Reading a nanobody interface, mutation by mutation

The starting design is a 123-residue nanobody that sits against a MmcQ/YjbR family DNA-binding protein from Sphingosinicellaceae. Every structure and outcome here reflects how a prediction model sees the interface, and none is measured in a lab.

Target sequence: MPNDLAALESRLRARALAYPEAWEDFPWGERVVKVRKKIFLFLYRTDEALTAGTKLPVSHEFARMFDACTPTGYGLGKSGWITTRLTPATDFDPGLLEDWLDESYRTIAPRTLVKSLP

Starting nanobody: QVQLVESGGGLVQAGGSLRLSCAASESLENFKAVGWFRQAPGPEREFVATISIPRNRAYYRNSVKGRFTISRDNAKNTVYLQMNNMKPEDTAVYYCAATPNPSSPSTKKTLYWGQGTQVTVSS

This is the structural model for those sequences.
């Protein structure tokens, strides 16, 4: 059952923008989602793949066990950022990206906003 | 010190079922996720299933969805993998893995592993 990359992009974007004070920006032409001035999600799609970046101080070692997941480039991997790349054929449960999106937001956002989450 | 002990491996015929157990040395509430990876002959270890403890949600490798079910018993500090309709391709050493909860005190690692249990599916 192949991944529907466009549907998954829409799902993750909508979930990310539902967090308190989340907003999207395109600082180098690619979508990021921020809280205040800090990025908690990189998200972009091509015809070939959906790419998502999340900050995972807790889950980064677990995430690195997936073929689809690598430490994020530009030195961000040292701080726990993981890039996940999904093609239509990639065997990966996209619900994990929603779990990791939640970890990323809770890591980046101010504590007062995190306390307001369920 | 977190310890994870797998059990329940063995030989099963194709189409058969097996249940693996992963007993943790402490409360499951001390983990963010507990799950299973497997390693066939060769170097790579692949994801099978995990359960998010705080969210109580299961995630699966697509090729095992509908055949495998991960579950937990908090009273026994144990996570189970029920494997149904098994195929020769499921033959592997199965490893339990756990990610500690960030609110858990005094943990030094971000990923703990069990020692593995052999599962062999004959044609």
């Amino acid at each position: 059952m192949p991944n529907d990359l466009a549907a998954l992009e829409s799902r993750l974007r909508a979930r990310a923008l539902a967090y308190p004070e989340a907003w999207e920006d395109f600082p180098w032409g690619e979508r990021v989602v921020k809280v205040r001035k800090k990025i908690f999600l990189f998200l972009y799609r091509t015809d070939e793949a959906l790419t998502a970046g999340t900050k995972l101080p807790v889950s980064h070692e677990f995430a690195r066990m997936f073929d689809a997941c690598t430490p994020t480039g530009y030195g961000l991997g040292k701080s726990g950022w993981i890039t996940t790349r999904l093609t239509p054929a990639t065997d990966f449960d996209p619900g994990l990206l929603e779990d990791w999106l939640d970890e990323s937001y809770r890591t980046i956002a101010p504590r007062t906003l995190v306390k307001s989450l369920p | 010190q977190v310890q994870l002990v797998e059990s329940g491996g063995g030989l099963v015929q194709a189409g058969g079922s097996l249940r693996l157990s992963c007993a943790a040395s402490e409360s499951l509430e001390n983990f963010k996720a507990v799950g299973w990876f497997r390693q066939a002959p060769g170097p790579e270890r692949e994801f099978v299933a995990t359960i998010s403890i705080p969210r109580n949600r299961a995630y699966y490798r697509n090729s095992v969805k509908g055949r495998f079910t991960i579950s937990r018993d908090n009273a026994k500090n144990t996570v189970y993998l029920q494997m149904n309709n098994m195929k020769p391709e499921d033959t592997a050493v199965y490893y339990c893995a756990a990610t500690p909860n960030p609110s858990s005190p005094s943990t030094k690692k971000t990923l703990y592993w069990g020692q593995g249990t052999q599962v062999t599916v004959s044609s």

Numbering runs sequentially along each chain, not by an antibody scheme. The nanobody's framework residues F37, F47 and W113 cover a hydrophobic patch formed by target F62, M65, F66 and L96. In CDR1, K32 pairs with target E103. In CDR2, Y59 lies across target D93, G95, L96 and D99, while T110 and L111 in CDR3 hydrogen-bond to target E61. All mutations are in the nanobody, and each trial builds on, and is compared with, the best design so far.

Q: Is predicted binding gained or reduced with S52N/P54R?

A: Gained, and both CDR2 mutations are kept. S52 only grazes target D99, whereas the longer asparagine hydrogen-bonds to it. P54 has no steady partner, and R54 lands near the like-charged target R106. The new hydrogen bond seems the likelier benefit, though neither mutation is tested alone.

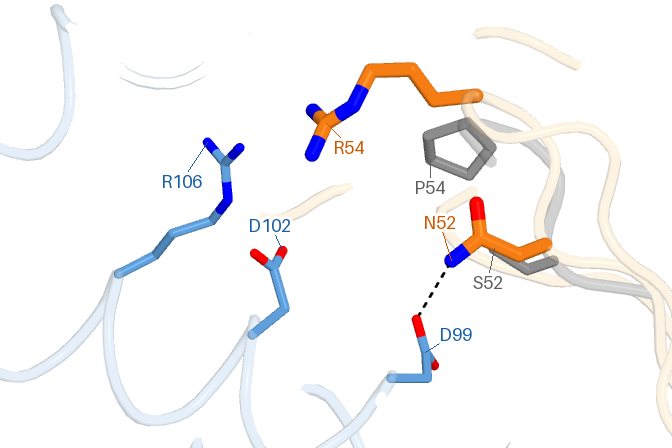
P54R and S52N near target D99, D102 and R106, with old side chains gray, new ones orange and target residues blue. Here and below, any dashes link polar atoms that lie close in one sampled model; some don't hold up in repeat predictions, and the text doesn't count them.

Q: Is the K32G/T50V/P100T/T110K variant predicted to bind more strongly than the best design so far?

A: No, more weakly. Glycine gives up K32's hydrogen bond to target S59 and its salt bridges to D99 and E103. K110 rests on target V58 but lacks the threonine's hydrogen bond to E61. V50 in CDR2 and T100 in CDR3 keep their old contacts, so the lost polar bonds are the likelier cause.

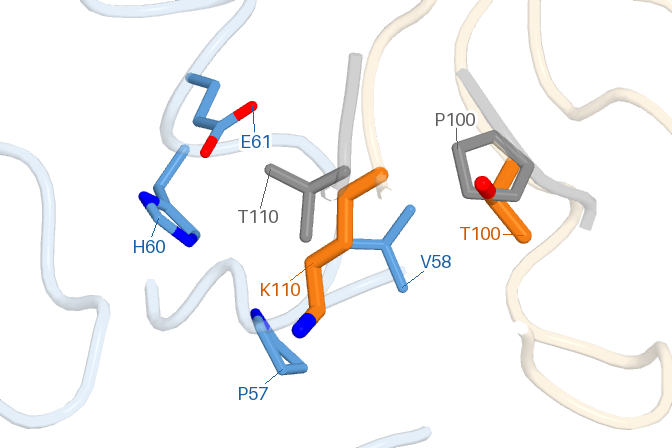
T110K and P100T beside target P57, V58, H60 and E61.

Q: What happens to predicted binding in the K32W/N52K/R57H/A58Y variant?

A: It likely falls sharply, and the model cannot place the nanobody reliably. Tryptophan cannot replace K32's salt bridges, and N52K removes the amide that bonds to target D99. Either could matter, but the two other CDR2 mutations cannot be cleared.

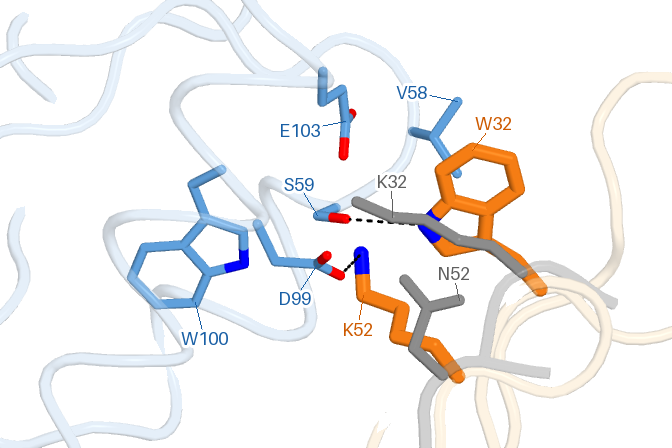
K32W and N52K near target V58, S59, D99, W100 and E103.

Q: Is binding predicted to be gained or reduced with Y59S/T110V?

A: Greatly reduced, with no dependable pose. Serine is probably too small to cover target D93, G95 and L96 as the tyrosine ring does. Valine matches threonine's shape but lacks a hydroxyl to offer target E61. Their separate costs are unknown.

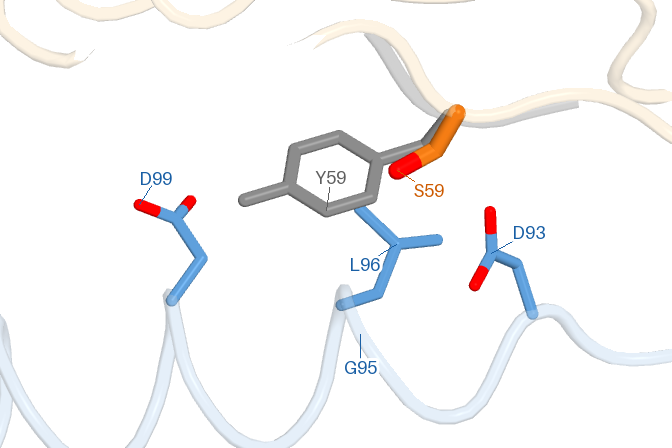
Y59S with target D93, G95, L96 and D99, the variant overlaid on the earlier design's pose.

Q: Is K32S/R55Y/R57V/P100S expected to be a stronger binder than the best design so far?

A: No, much weaker, and it docks differently. S32 merely brushes target D99, Y55 in CDR2 loses the arginine's salt bridge to target D102, and V57 and S100 find no steady partners. Losing positive charge opposite an acidic helix may contribute.

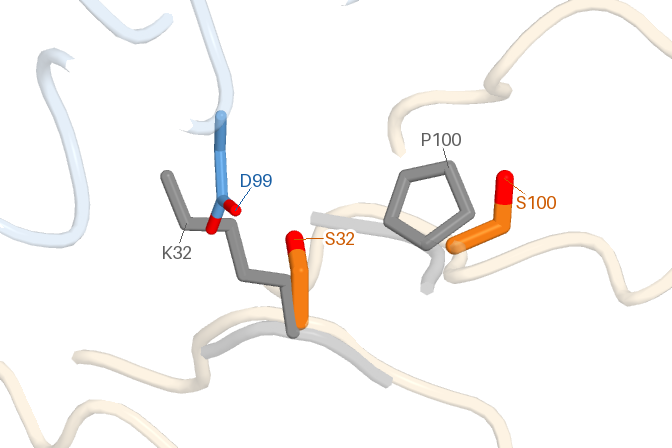
K32S and P100S near target D99, with the old binder overlaid on the new pose.

Q: What happens to modelled binding with K32L/Y59A?

A: It likely drops steeply. L32 touches target L96 and D99 but cannot form salt bridges. As the pose shifts, A59 ends up against target D91 and F92, and the nanobody's F47 leaves target F62 and L96. The new contacts apparently do not make up for the old.

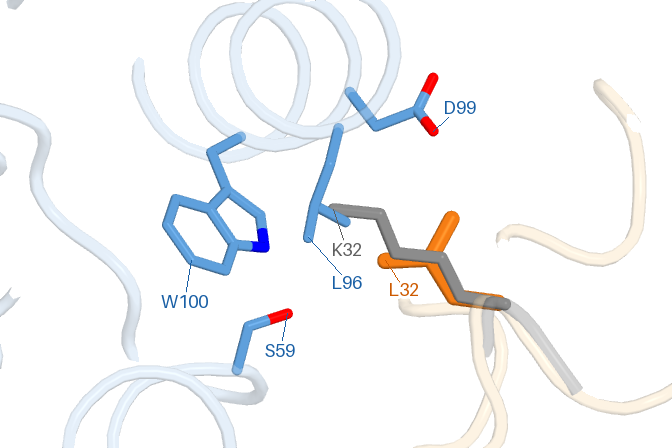
K32L among target S59, L96, D99 and W100, with the old binder overlaid on the new pose.

Q: Is predicted binding gained or reduced with N52T/R57K/Y59E/P102L?

A: Heavily reduced. T52 loses the hydrogen bond to target D99, and E59 brings a negative charge close to target D91 and D93, where repulsion is plausible. K57 meets target D93 and L102 in CDR3 extends to target E103 and R106, but K32's salt bridge to D99 disappears.

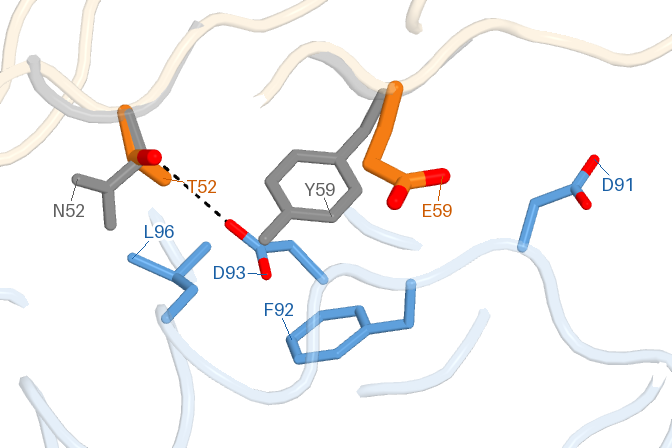
Y59E and N52T near target D91, F92, D93 and L96, with the old binder overlaid on the new pose.

Q: Does E29S/R57Q make a stronger predicted binder than the best design so far?

A: Yes, stronger, and both mutations carry forward. Neutral Q57 removes a positive charge near target R11, which may ease repulsion. Position 29 in CDR1 has no steady contact before or after. Elsewhere, the nanobody's K65 gains a salt bridge to target D93 and K32 settles against target V58, so the benefit could be indirect.

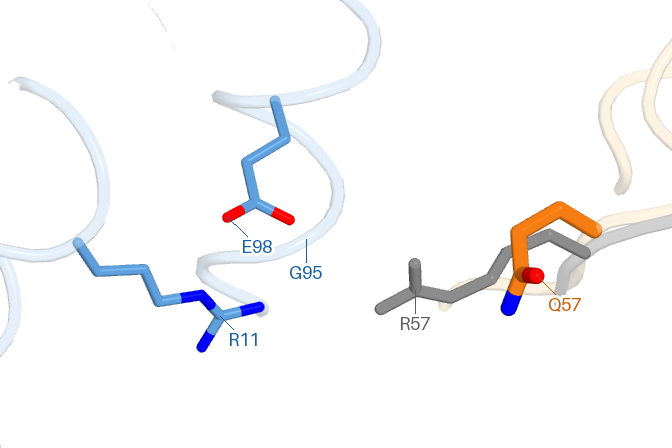
R57Q near target R11, G95 and E98.

Q: What happens to predicted binding in the A33Q/R55S/P100R/T107D variant?

A: It likely goes up, and all four mutations are kept. Q33 in CDR1 reaches target F62, which alanine does not. S55 gives up a salt bridge to target D102 but also removes a positive charge near R106. In CDR3, R100 and D107 add no firm contact, while T110 gains a hydrogen bond to target V58's backbone. No single mutation can take the credit.

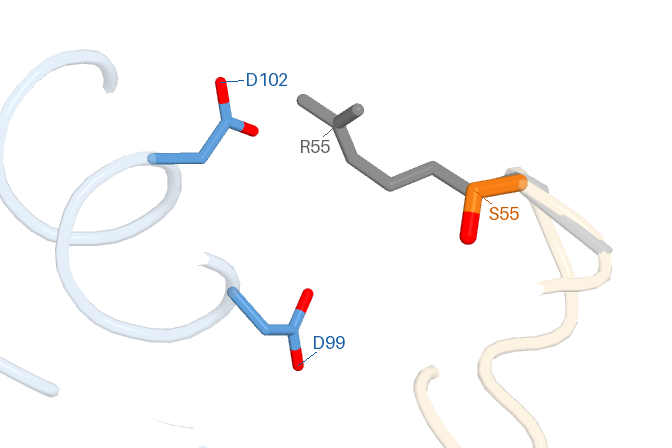
R55S near target D99 and D102.

Q: Is computed binding gained or reduced with T50Y/R54Q/Y59H/P102Q?

A: Reduced. Y50 reaches target L96 and hydrogen-bonds to D99, and H59 bonds to both D93 and D99. However, Q54 loses the arginine's salt bridge to target D102, Q102 leaves target V58, and K32 loses its bonds to target S59 and D99. The newcomers may be competing with K32 for D99.

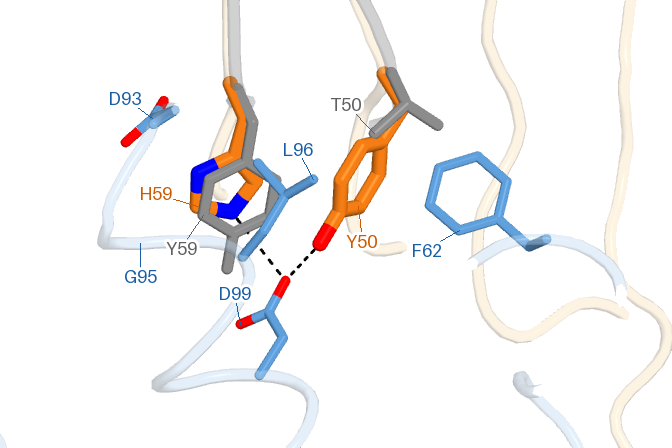
Y59H and T50Y with target F62, D93, G95, L96 and D99.

Q: Is the T110A/L111D variant predicted to be stronger than the best design so far?

A: No, far weaker, and the pose shifts. A110 loses the threonine's hydrogen bonds to target V58 and E61. D111 still touches target F62 but lets go of E61 and M65. A carboxylate probably suits this greasy patch, bordered by a glutamate, poorly.

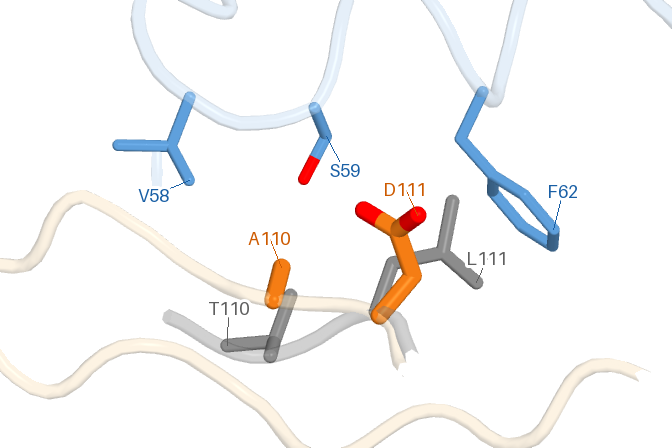
T110A and L111D near target V58, S59 and F62, with the old binder overlaid on the new pose.

Q: What happens to predicted binding with Q33N/K109R?

A: It likely stays put, and the mutations are not kept. The shorter N33 leaves target F62, but the nanobody's T99 moves onto it, perhaps compensating. In CDR3, R109 only skims target E61, as lysine does.

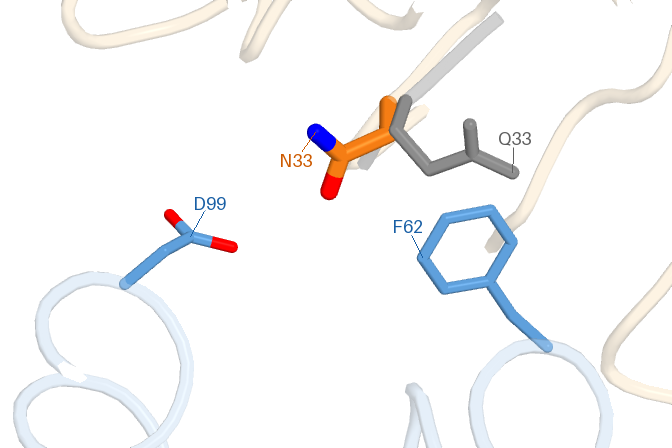
Q33N near target F62 and D99.

Q: Is predicted binding gained or reduced with Y59G/P102K?

A: Sharply reduced. Glycine strips away the ring covering target G95, L96 and D99 and scarcely reaches D93. K102 loses the proline's contact with target V58. Both remove packing, so the cost may be shared.

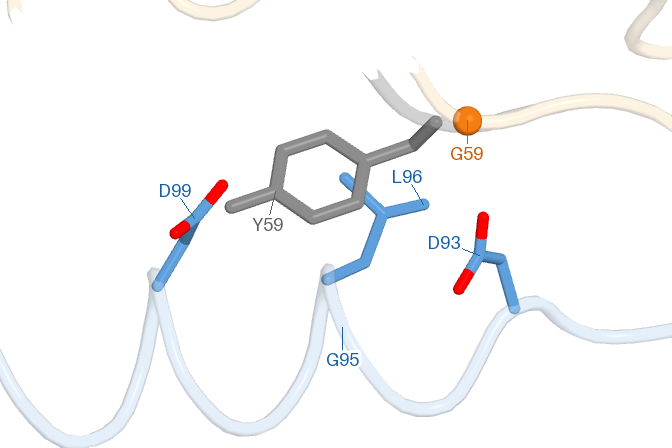
Y59G opposite target D93, G95, L96 and D99.

Q: Is T50R/T99S a stronger modelled binder than the best design so far?

A: No, much weaker. R50 forms a salt bridge with target D99 and touches L96, but K32 loses its bonds to target S59 and D99, and F47 leaves L96. As with Y50, a large side chain here seems to displace existing partners. In CDR3, S99 also loosens the threonine's hold on target V58.

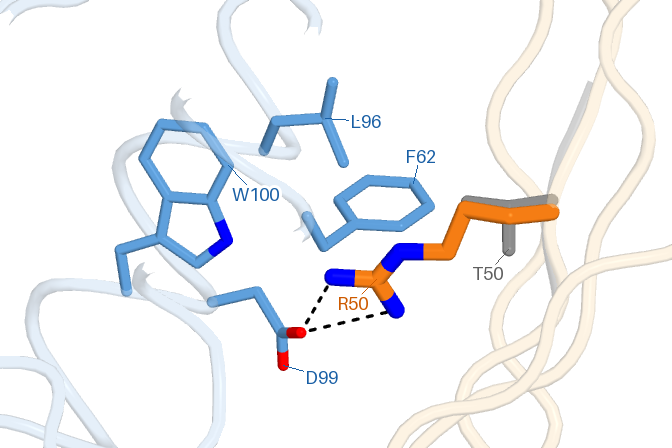
T50R among target F62, L96, D99 and W100.

Q: What happens to predicted binding in the A58N/L111V variant?

A: It likely falls a long way. N58 in CDR2 grazes target D93 just as alanine does. V111 keeps its contacts with target E61 and F62 but no longer reaches M65, and K32 again loses its bonds to target S59 and D99. Leucine's reach may help seat the nanobody, though these modest changes do not fully explain so large a drop.

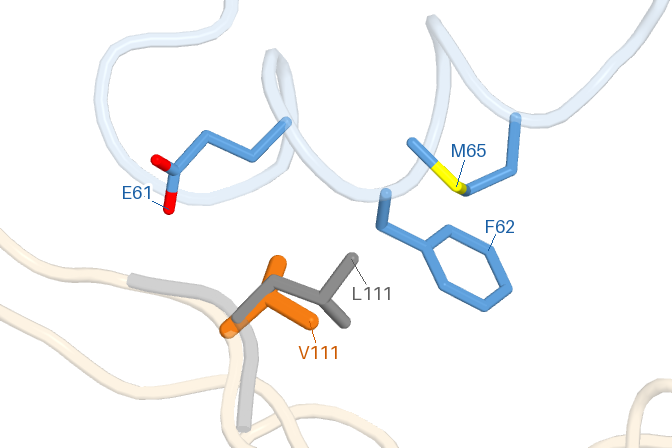
L111V beside target E61, F62 and M65.

Q: Is predicted binding gained or reduced with R54L/N101F?

A: Neither; it is about unchanged, so the mutations are set aside. L54 loses both the salt bridge to target D102 and the like-charge approach to R106, which may roughly cancel. F101 in CDR3 adds packing against target V58 with no net gain for the pair.

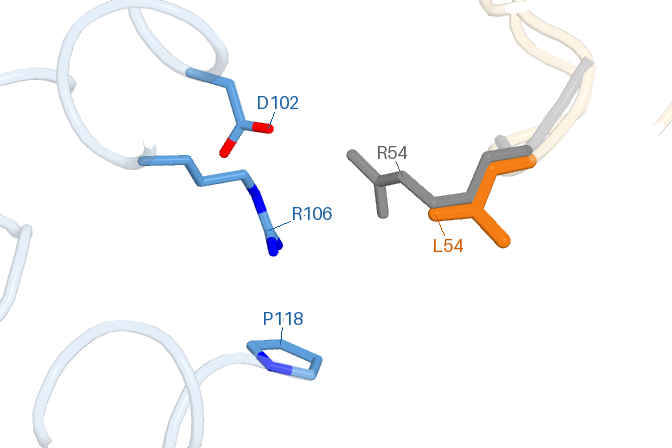
R54L near target D102, R106 and P118.

Q: Is Q33N/K109R/T110S/L111F expected to bind more strongly than the best design so far?

A: No, far more weakly, and no reliable pose emerges. Q33N/K109R is about neutral on its own, which points to T110S/L111F. Serine keeps a hydroxyl but lacks threonine's methyl group, and phenylalanine may be too bulky for leucine's place against target E61, F62 and M65.

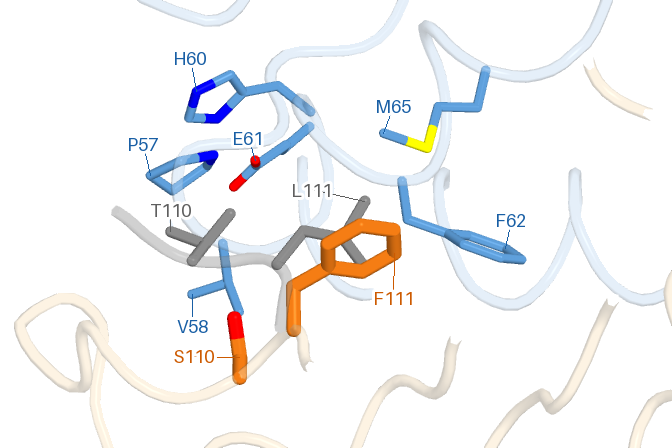
L111F and T110S with target P57, V58, H60, E61, F62 and M65.

The best design overall carries E29S/A33Q/S52N/P54R/R55S/R57Q/P100R/T107D. It is predicted to bind far better than the start, and its interface is modelled with confidence.

Final nanobody: QVQLVESGGGLVQAGGSLRLSCAASESLSNFKQVGWFRQAPGPEREFVATINIRSNQAYYRNSVKGRFTISRDNAKNTVYLQMNNMKPEDTAVYYCAATRNPSSPSDKKTLYWGQGTQVTVSS

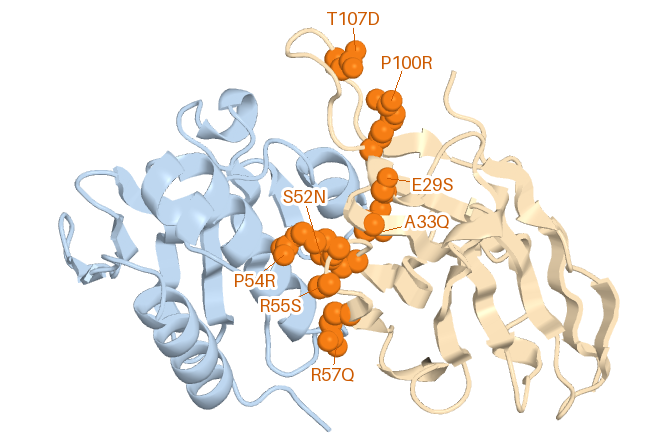
The final complex, with the target pale blue, the nanobody pale orange and side chains that differ from the start as orange spheres.

For this target, the predictions favor covering the F62, M65, F66 and L96 patch with the nanobody's framework aromatics F37, F47 and W113, together with a leucine at 111. They favor threonine at 110, bonding to target V58 and E61, and tyrosine at 59, lying across the start of the target's acidic helix. That helix is best met by a lysine at 32 for D99 and E103 and an asparagine at 52 for D99. Every variant replacing K32, N52, Y59, T110 or L111 fares worse, although always with other mutations present. Nanobody positions 33, 54, 101 and 109 appear more tolerant.

The predictions disfavor bulky side chains at nanobody position 50, small ones at 59, and acidic ones at 59 or 111. They also suggest caution with positive charges near target R11 and R106, and with any new bond to target D99 that costs K32 its own.